Designing a minibinder against a MoaD/ThiS family protein

The starting design is a helical minibinder of 85 residues that rests mainly by its fifth helix on a MoaD/ThiS family protein from Marinilabiliaceae. All structures and binding outcomes here are computed, not measured.

Target sequence: MIKVHFFAALKQYFTDSISVEYIENETVLDFIQRLAQLYPDAAEPLAKCRVAINEEFVSFSDTIQSQTEVYVIPPSSGG

Starting binder: QSVDQEFARAARRVIATYDISGDAKKALEAFIEKGMTLGQFFEYAAKNVSEATVNEIERALKPEKSGLILFRIYRNEFKKKLAAQ

Structure prediction before any mutation:
Amino acid sequence: MIKVHFFAALKQYFTDSISVEYIENETVLDFIQRLAQLYPDAAEPLAKCRVAINEEFVSFSDTIQSQTEVYVIPPSSGG
Amino acid sequence: QSVDQEFARAARRVIATYDISGDAKKALEAFIEKGMTLGQFFEYAAKNVSEATVNEIERALKPEKSGLILFRIYRNEFKKKLAAQ
Repeated sequence: MIKVHFFAALKQYFTDSISVEYIENETVLDFIQRLAQLYPDAAEPLAKCRVAINEEFVSFSDTIQSQTEVYVIPPSSGG
Repeated sequence: QSVDQEFARAARRVIATYDISGDAKKALEAFIEKGMTLGQFFEYAAKNVSEATVNEIERALKPEKSGLILFRIYRNEFKKKLAAQ
């Protein structure tokens, strides 16, 4: 499982955090696309987000590991 | 927008509680007075604040950092950009 944390305007589409299935060899880009499929109303704002893992922004080509906490950060973090 | 408000509260406590440089104080006051988001603060810092001063702010915030995960994410990006020139 992967724990996913949301900020700012994304919280209107999600709770503060959700858990989703871990998929082996899933890239960050694949992960964002999978979230958009699961939550279609959030697809447009998700497409604009950046992702952070281990307190660092990561590339869309990076692979997500099991038991990871993932932070989805919109381009305007609070206002 | 509790994360930015948490940072603003932490900044006010740092100014009031810790012995920090004038440059660190000015940066934190700019954040508070202009109502910046954390993203905006690090854009401001890239142009106006030295790495040494950002490091000082980070050290002063560690005791106050409950709920400030977003600050650390942006701080790490700031440091990477400086290392790349």

Along helix 5, the binder's I69 lies against target F7, E55 and Y71, L70 against target I73, and Y74 against target F57. The binder's own I73 nestles among target A52, E55, F57 and I73. Binder R72, E77 and K80 form salt bridges with target E55, R50 and E56 respectively, and N76 hydrogen-bonds to the backbone of target E55. From helix 1, V3 reaches target F7.

Every change is made in the binder, and each variant is compared with the baseline, the best design so far.

Problem: What happens with I73R and N76G, both in helix 5?

Solution: The variant is far less likely to bind, by the model, and cannot be placed reliably on the target. Arginine brings charge to the largely nonpolar patch around target A52 and F57, while glycine removes the side chain that bonded to target E55's backbone and tends to loosen helices. Either could be responsible.

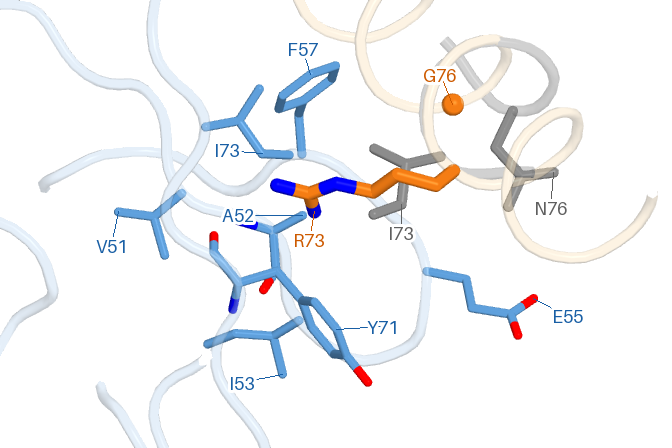
I73R and N76G overlaid on the baseline pose near target A52, E55, F57 and I73, with old side chains gray, new ones orange and target residues blue. Throughout, dashed lines are the polar contacts of just the one model drawn; a bond that most other predictions lack is treated as absent in the text.

Problem: What does R72A do in the same helix?

Solution: Predicted binding is about the same, and the baseline stays. Arginine lay against target E55 and paired with its charge, whereas alanine only grazes it. The salt bridge seems dispensable, perhaps because water competes for both partners.

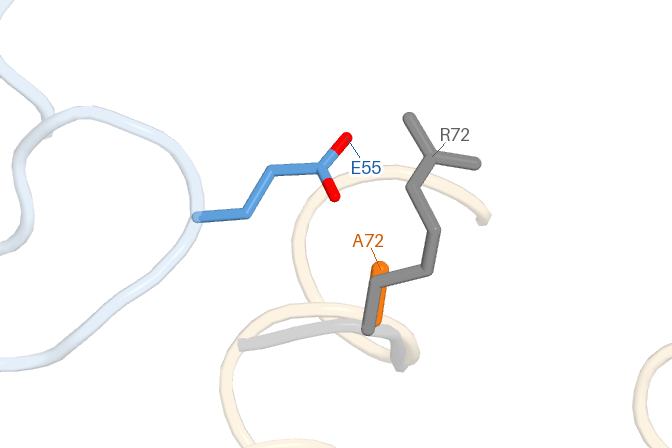
R72A beside target E55.

Problem: How does Q1E, at the N-terminus, fare together with I73W?

Solution: The modelled interaction gets weaker. Tryptophan keeps target F57 and I73 and reaches R50, but loses A52 and E55, and the binder shifts. Position 1, previously free, now touches target A8 and makes a backbone hydrogen bond with A9. The large ring may fit poorly in isoleucine's place, though the two effects are not separated.

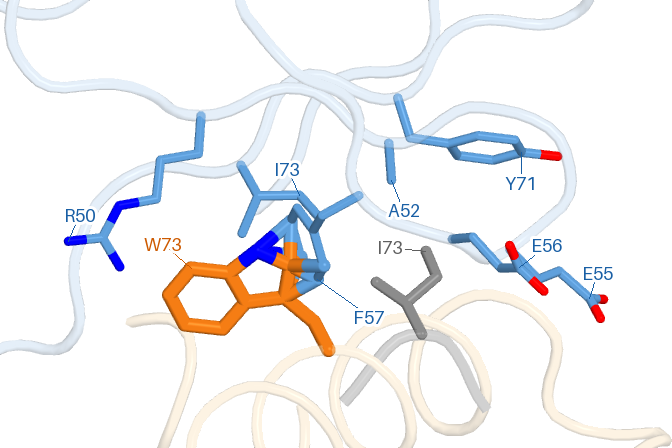
I73W among target R50, A52, E55, F57 and I73.

Problem: What about S2Q in the N-terminal loop with K34R in helix 2?

Solution: Predicted binding is stronger, and this variant becomes the baseline. Serine had no lasting contact, but glutamine lies against target S77 and hydrogen-bonds to its backbone. Position 34 has no stable contact before or after. The binder shifts: V3 trades target F7 for P74 and S76, D4 bonds to target S77's backbone, and I69 and L70 let go of target E55 and I73 respectively. The new hold on the target's tail may explain the gain, but neither change can claim it alone.

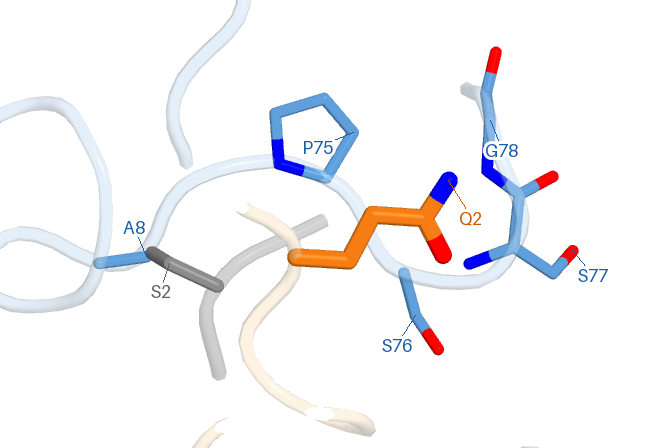
S2Q near target S76 and S77, with the old binder overlaid on the new pose.

Problem: What if position 2 now takes a positive charge, with Q2K?

Solution: This is a poorer predicted binder. Lysine keeps none of glutamine's hold on target S77. The pose shifts, and although binder L70 and I73 gain target I73, V3 and D4 lose their contacts along target P74, S76 and S77. Lysine appears to suit this uncharged tail poorly.

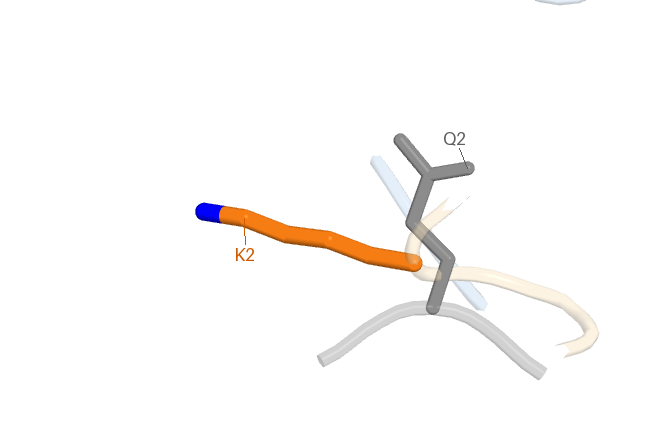
Q2K, with the old binder overlaid on the new pose.

Problem: What comes of two changes that preserve charge, E6D in helix 1 and R72K?

Solution: The modelled interaction is essentially unchanged, so neither is kept. Lysine preserves the salt bridge with target E55. The shorter aspartate still bonds to target A8's backbone and now rests against that residue, but loses target F7 and the salt bridge with K11. Binder Q1 also gains target A8, so gains and losses may balance.

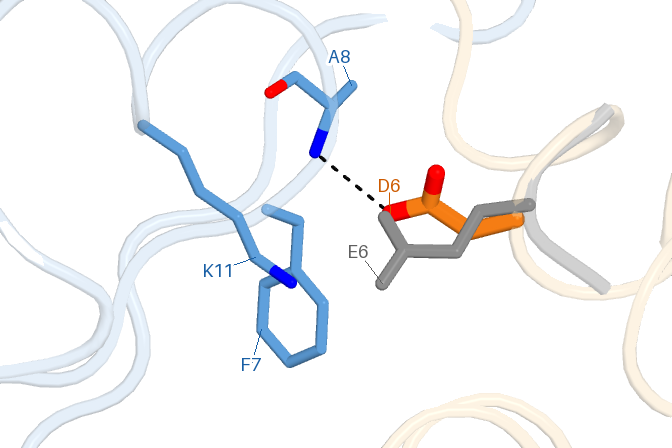
E6D beside target F7, A8 and K11.

Problem: How does the design respond to I73N with N76L?

Solution: Predicted binding is much weaker, and no trustworthy pose emerges. A polar amide replaces the isoleucine that covered target A52 and F57. Leucine, in turn, cannot make the side-chain hydrogen bond that N76 offered target E55's backbone while lying against E56. Both plausibly mismatch their surroundings.

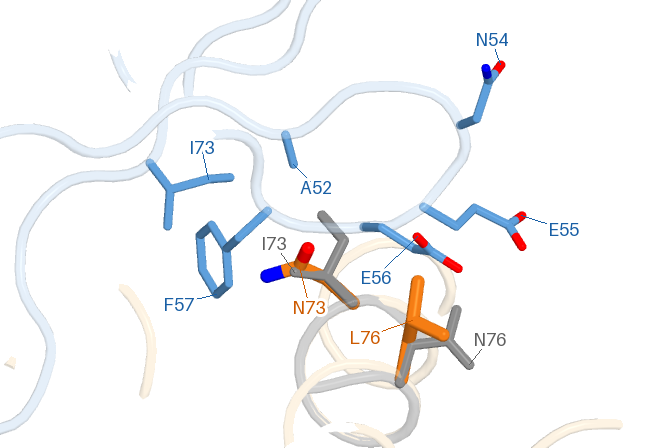
I73N and N76L overlaid on the baseline pose near target A52, E55, E56 and F57.

Problem: What happens when Q2K is combined with R72N?

Solution: The pair is predicted to weaken binding greatly. Lysine again leaves target S77, the pose shifts, and V3 and D4 lose the tail, although binder E43 gains a hydrogen bond to target S76. Asparagine replaces the salt bridge to target E55 with a hydrogen bond. Q2K alone cost less, so R72N probably adds harm. Since alanine was tolerated here, asparagine's poor helix-forming tendency is a likelier reason than lost charge.

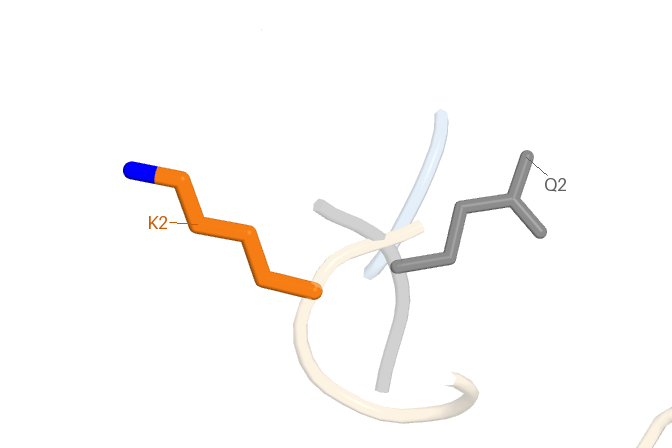
Q2K in the variant that also carries R72N, with the old binder overlaid on the new pose.

Problem: What does an aromatic ring do at that position, with R72Y?

Solution: Predicted binding is weaker. Tyrosine gives up the salt bridge and only brushes target E55. The binder slips toward its starting arrangement, with V3 back on target F7 and D4 parted from target S77. Alanine also lacked the bridge, so the bulky ring's effect on the pose is the more plausible cause.

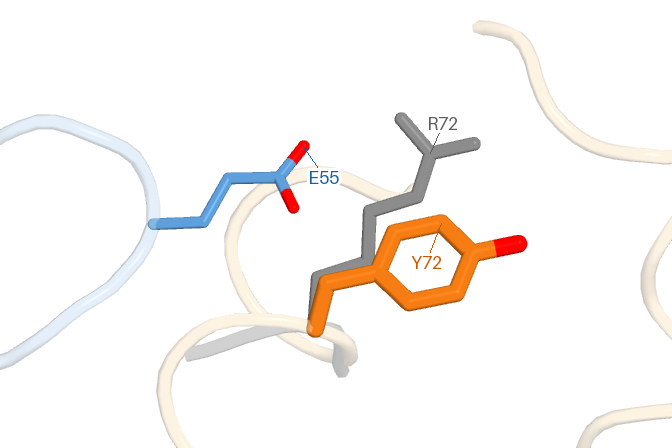
R72Y beside target E55.

Problem: How do L70T and E77K, both in helix 5, affect the design?

Solution: By the model, it is much less likely to bind, and its placement is uncertain. Threonine offers less nonpolar surface than the leucine that met target F7. Lysine puts a positive charge where glutamate paired with target R50 and rested on F57. Repulsion is a reasonable suspect, but is not isolated.

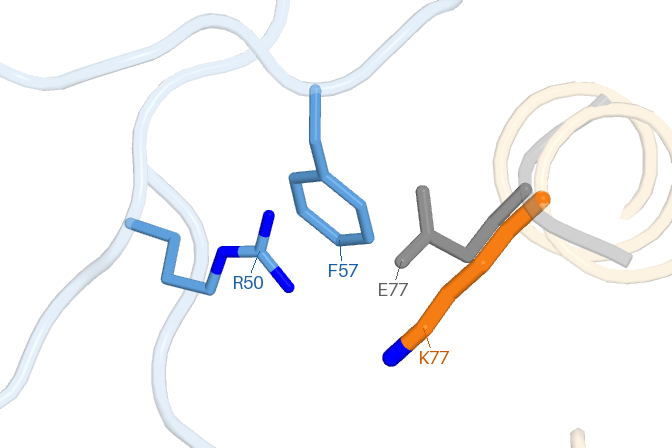
E77K near target R50 and F57.

Problem: What follows from L38T in helix 3 together with I73Y?

Solution: The modelled interaction gets far weaker, with no dependable pose. L38 only skimmed target S76, though it may support the binder's fold. Tyrosine brings a large ring and a hydroxyl to isoleucine's place on target A52, E55 and F57. Crowding is plausible, but L38T may share the blame.

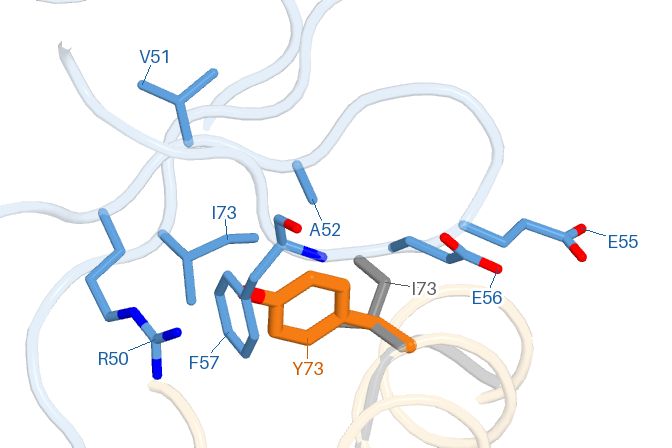
I73Y overlaid on the baseline pose among target R50, A52, E55 and F57.

Problem: What does exchanging one nonpolar side chain for another do, with L70M?

Solution: The change is predicted to weaken binding. Methionine keeps leucine's contact with target F7 and adds target I73, which binder I73 also gains. Meanwhile V3 loses target S76, and D4 its bond to target S77's backbone. The extra packing apparently does not repay the loosened tail.

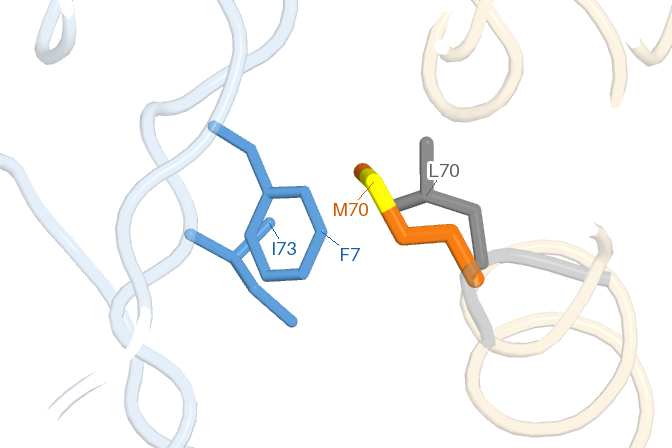
L70M beside target F7 and I73.

Problem: What does I73N do by itself?

Solution: It makes a far poorer predicted binder, which the model cannot position with confidence. Asparagine is close to isoleucine in size, so polarity probably matters: covering target A52 and F57 would strip water from its amide with little in return. This change alone is enough to account for the earlier result with N76L.

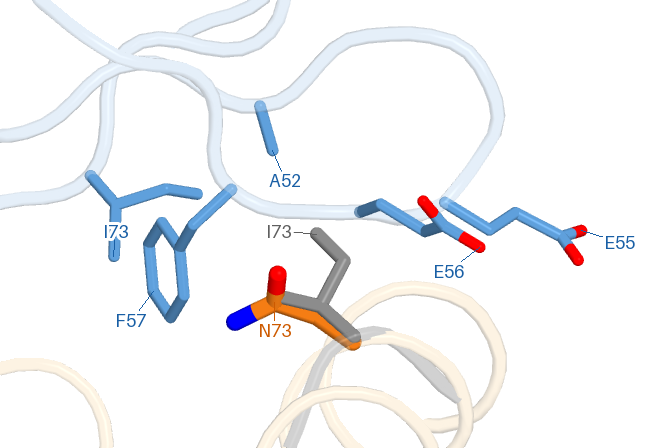
I73N overlaid on the baseline pose among target A52, E55, F57 and I73.

Problem: How does the design fare with L70V and E77I?

Solution: Predicted binding is far weaker. Valine still meets target F7 and isoleucine still meets target F57, but the salt bridge with target R50 is gone, and N76 loses target E56. The missing charge may matter, as may placing two beta-branched residues in a helix.

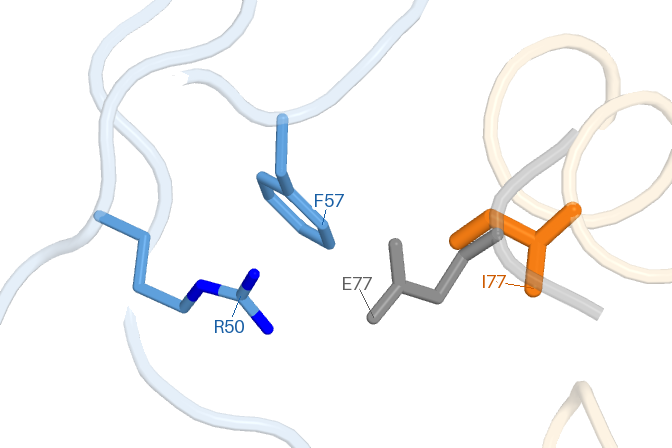
E77I near target R50 and F57.

Problem: What about D4E in helix 1 with A46G in helix 3?

Solution: The modelled interaction gets stronger, and both changes enter the baseline. Glutamate keeps aspartate's packing and hydrogen bond with target S76 but drops the bond to S77's backbone. Binder T37 gains target S76 as V3 loses it, and position 46 has no lasting contact either way. These contacts do not clearly explain the gain or assign it to one change.

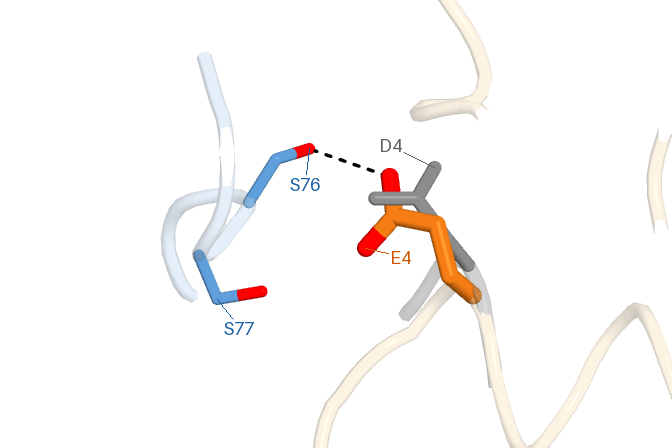
D4E beside target S76 and S77.

Problem: What happens when Q2S restores the original residue at position 2?

Solution: This is a better predicted binder, and it becomes the baseline. Serine stays against target S77 without glutamine's hydrogen bonds to its side chain and backbone, while E4 gains a bond to that backbone. The smaller residue may leave room for the longer E4. In this setting, glutamine is not needed to hold the tail.

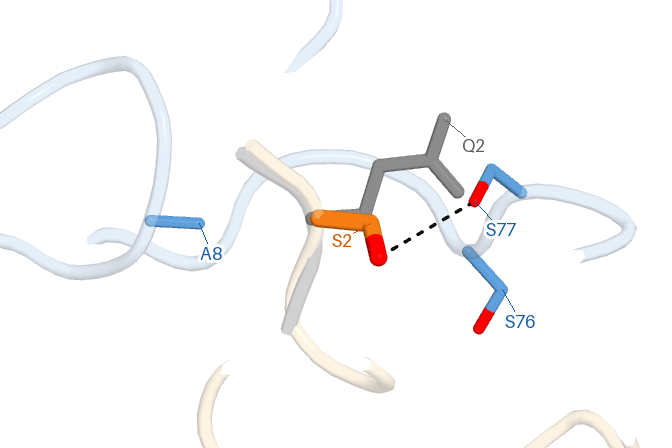
Q2S near target A8, S76 and S77.

Problem: What do S66D and Y74M do in helix 5?

Solution: Predicted binding is weaker. Aspartate keeps serine's contact with target F7 and adds a salt bridge with K11, methionine keeps tyrosine's contact with target F57, and L70 gains target I73. The contacts do not explain the loss, though a charge beside F7 or the removal of an aromatic partner for F57 could contribute.

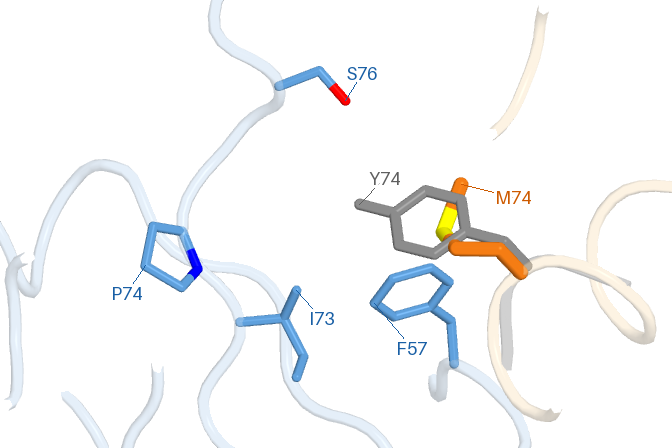
Y74M near target F57, I73 and P74.

Problem: What comes of V3A in helix 1 together with L70F?

Solution: The variant is far less likely to bind, by the model. Valine rested on target P74, whereas alanine only grazes P74 and P75. Phenylalanine extends from target F7 to I73 and P74. Binder Q1 loses its backbone bond with target A9, E6 its salt bridge with target K11, and T37 its contact with target S76. The ring may pry this region away, or alanine may anchor it too lightly.

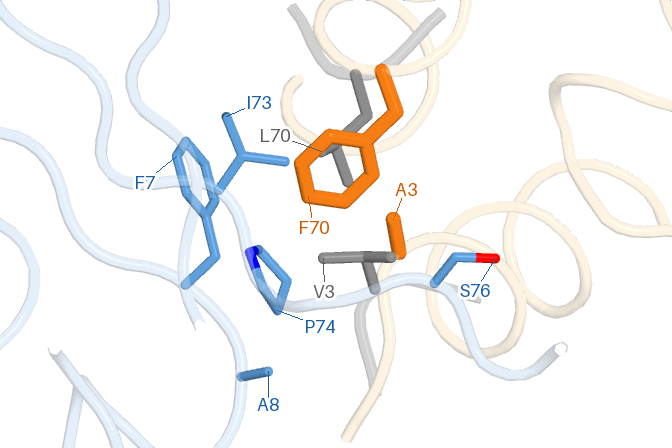
L70F and V3A near target F7, I73, P74 and S76.

Problem: What does E77P do in helix 5?

Solution: It is predicted to weaken binding sharply. Proline keeps neither the salt bridge with target R50 nor the contact with F57, although Y74 gains target I73. Every variant lacking this glutamate fares badly, which suggests the charge pair matters, but proline may also distort the helix.

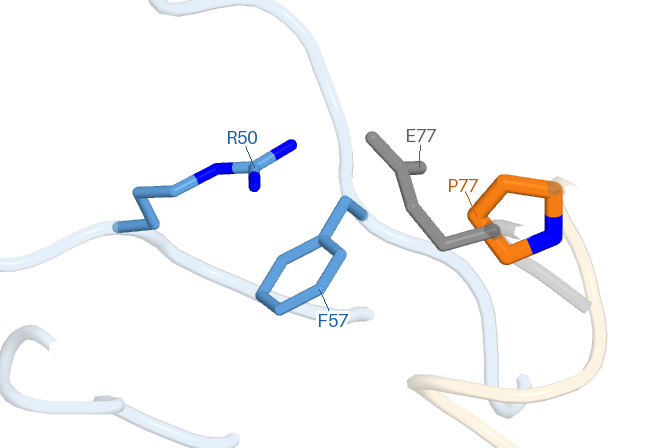
E77P near target R50 and F57.

The best design overall is the baseline reached with Q2S, which differs from the start by D4E, K34R and A46G. It is a far better predicted binder than the starting design, and its interface is modelled with confidence.

Final binder: QSVEQEFARAARRVIATYDISGDAKKALEAFIERGMTLGQFFEYAGKNVSEATVNEIERALKPEKSGLILFRIYRNEFKKKLAAQ

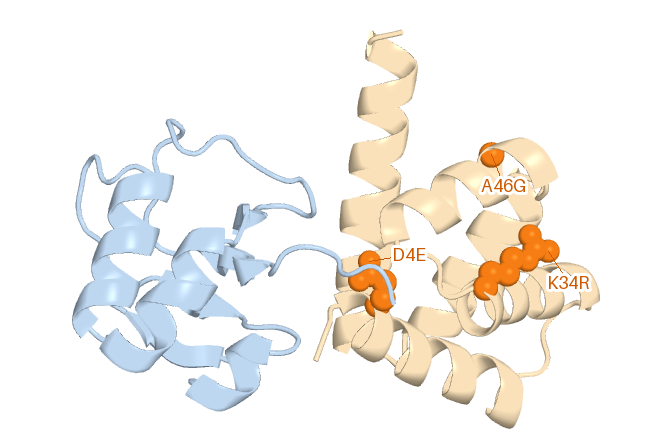
The final complex, with the target pale blue, the binder pale orange and side chains that differ from the start as orange spheres.

For this target, the predictions favor a helix with a compact nonpolar side chain at binder position 73, where isoleucine covers target A52, F57 and I73. Around it they favor keeping I69 and L70 on target F7, Y74 on target F57, and an acidic residue at 77 facing target R50. Binder N76 and K80 hold target E55 and E56, though neither is tested alone. Position 72 tolerates arginine, lysine or alanine.

The predictions also favor a second hold through the binder's N-terminal end: a small S2 against target S77, nonpolar V3 on target P74, and E4 hydrogen-bonding to target S76 and S77, with Q1 and E6 engaging the target from A8 to K11.

They disfavor asparagine at 73, proline at 77, methionine at 70, tyrosine at 72 and lysine at 2. Less certainly, because these come in pairs, they disfavor charged or aromatic residues at 73 and positive or nonpolar ones at 77. Added contacts tend not to help the modelled interaction when they come at the cost of the hold on the target's tail.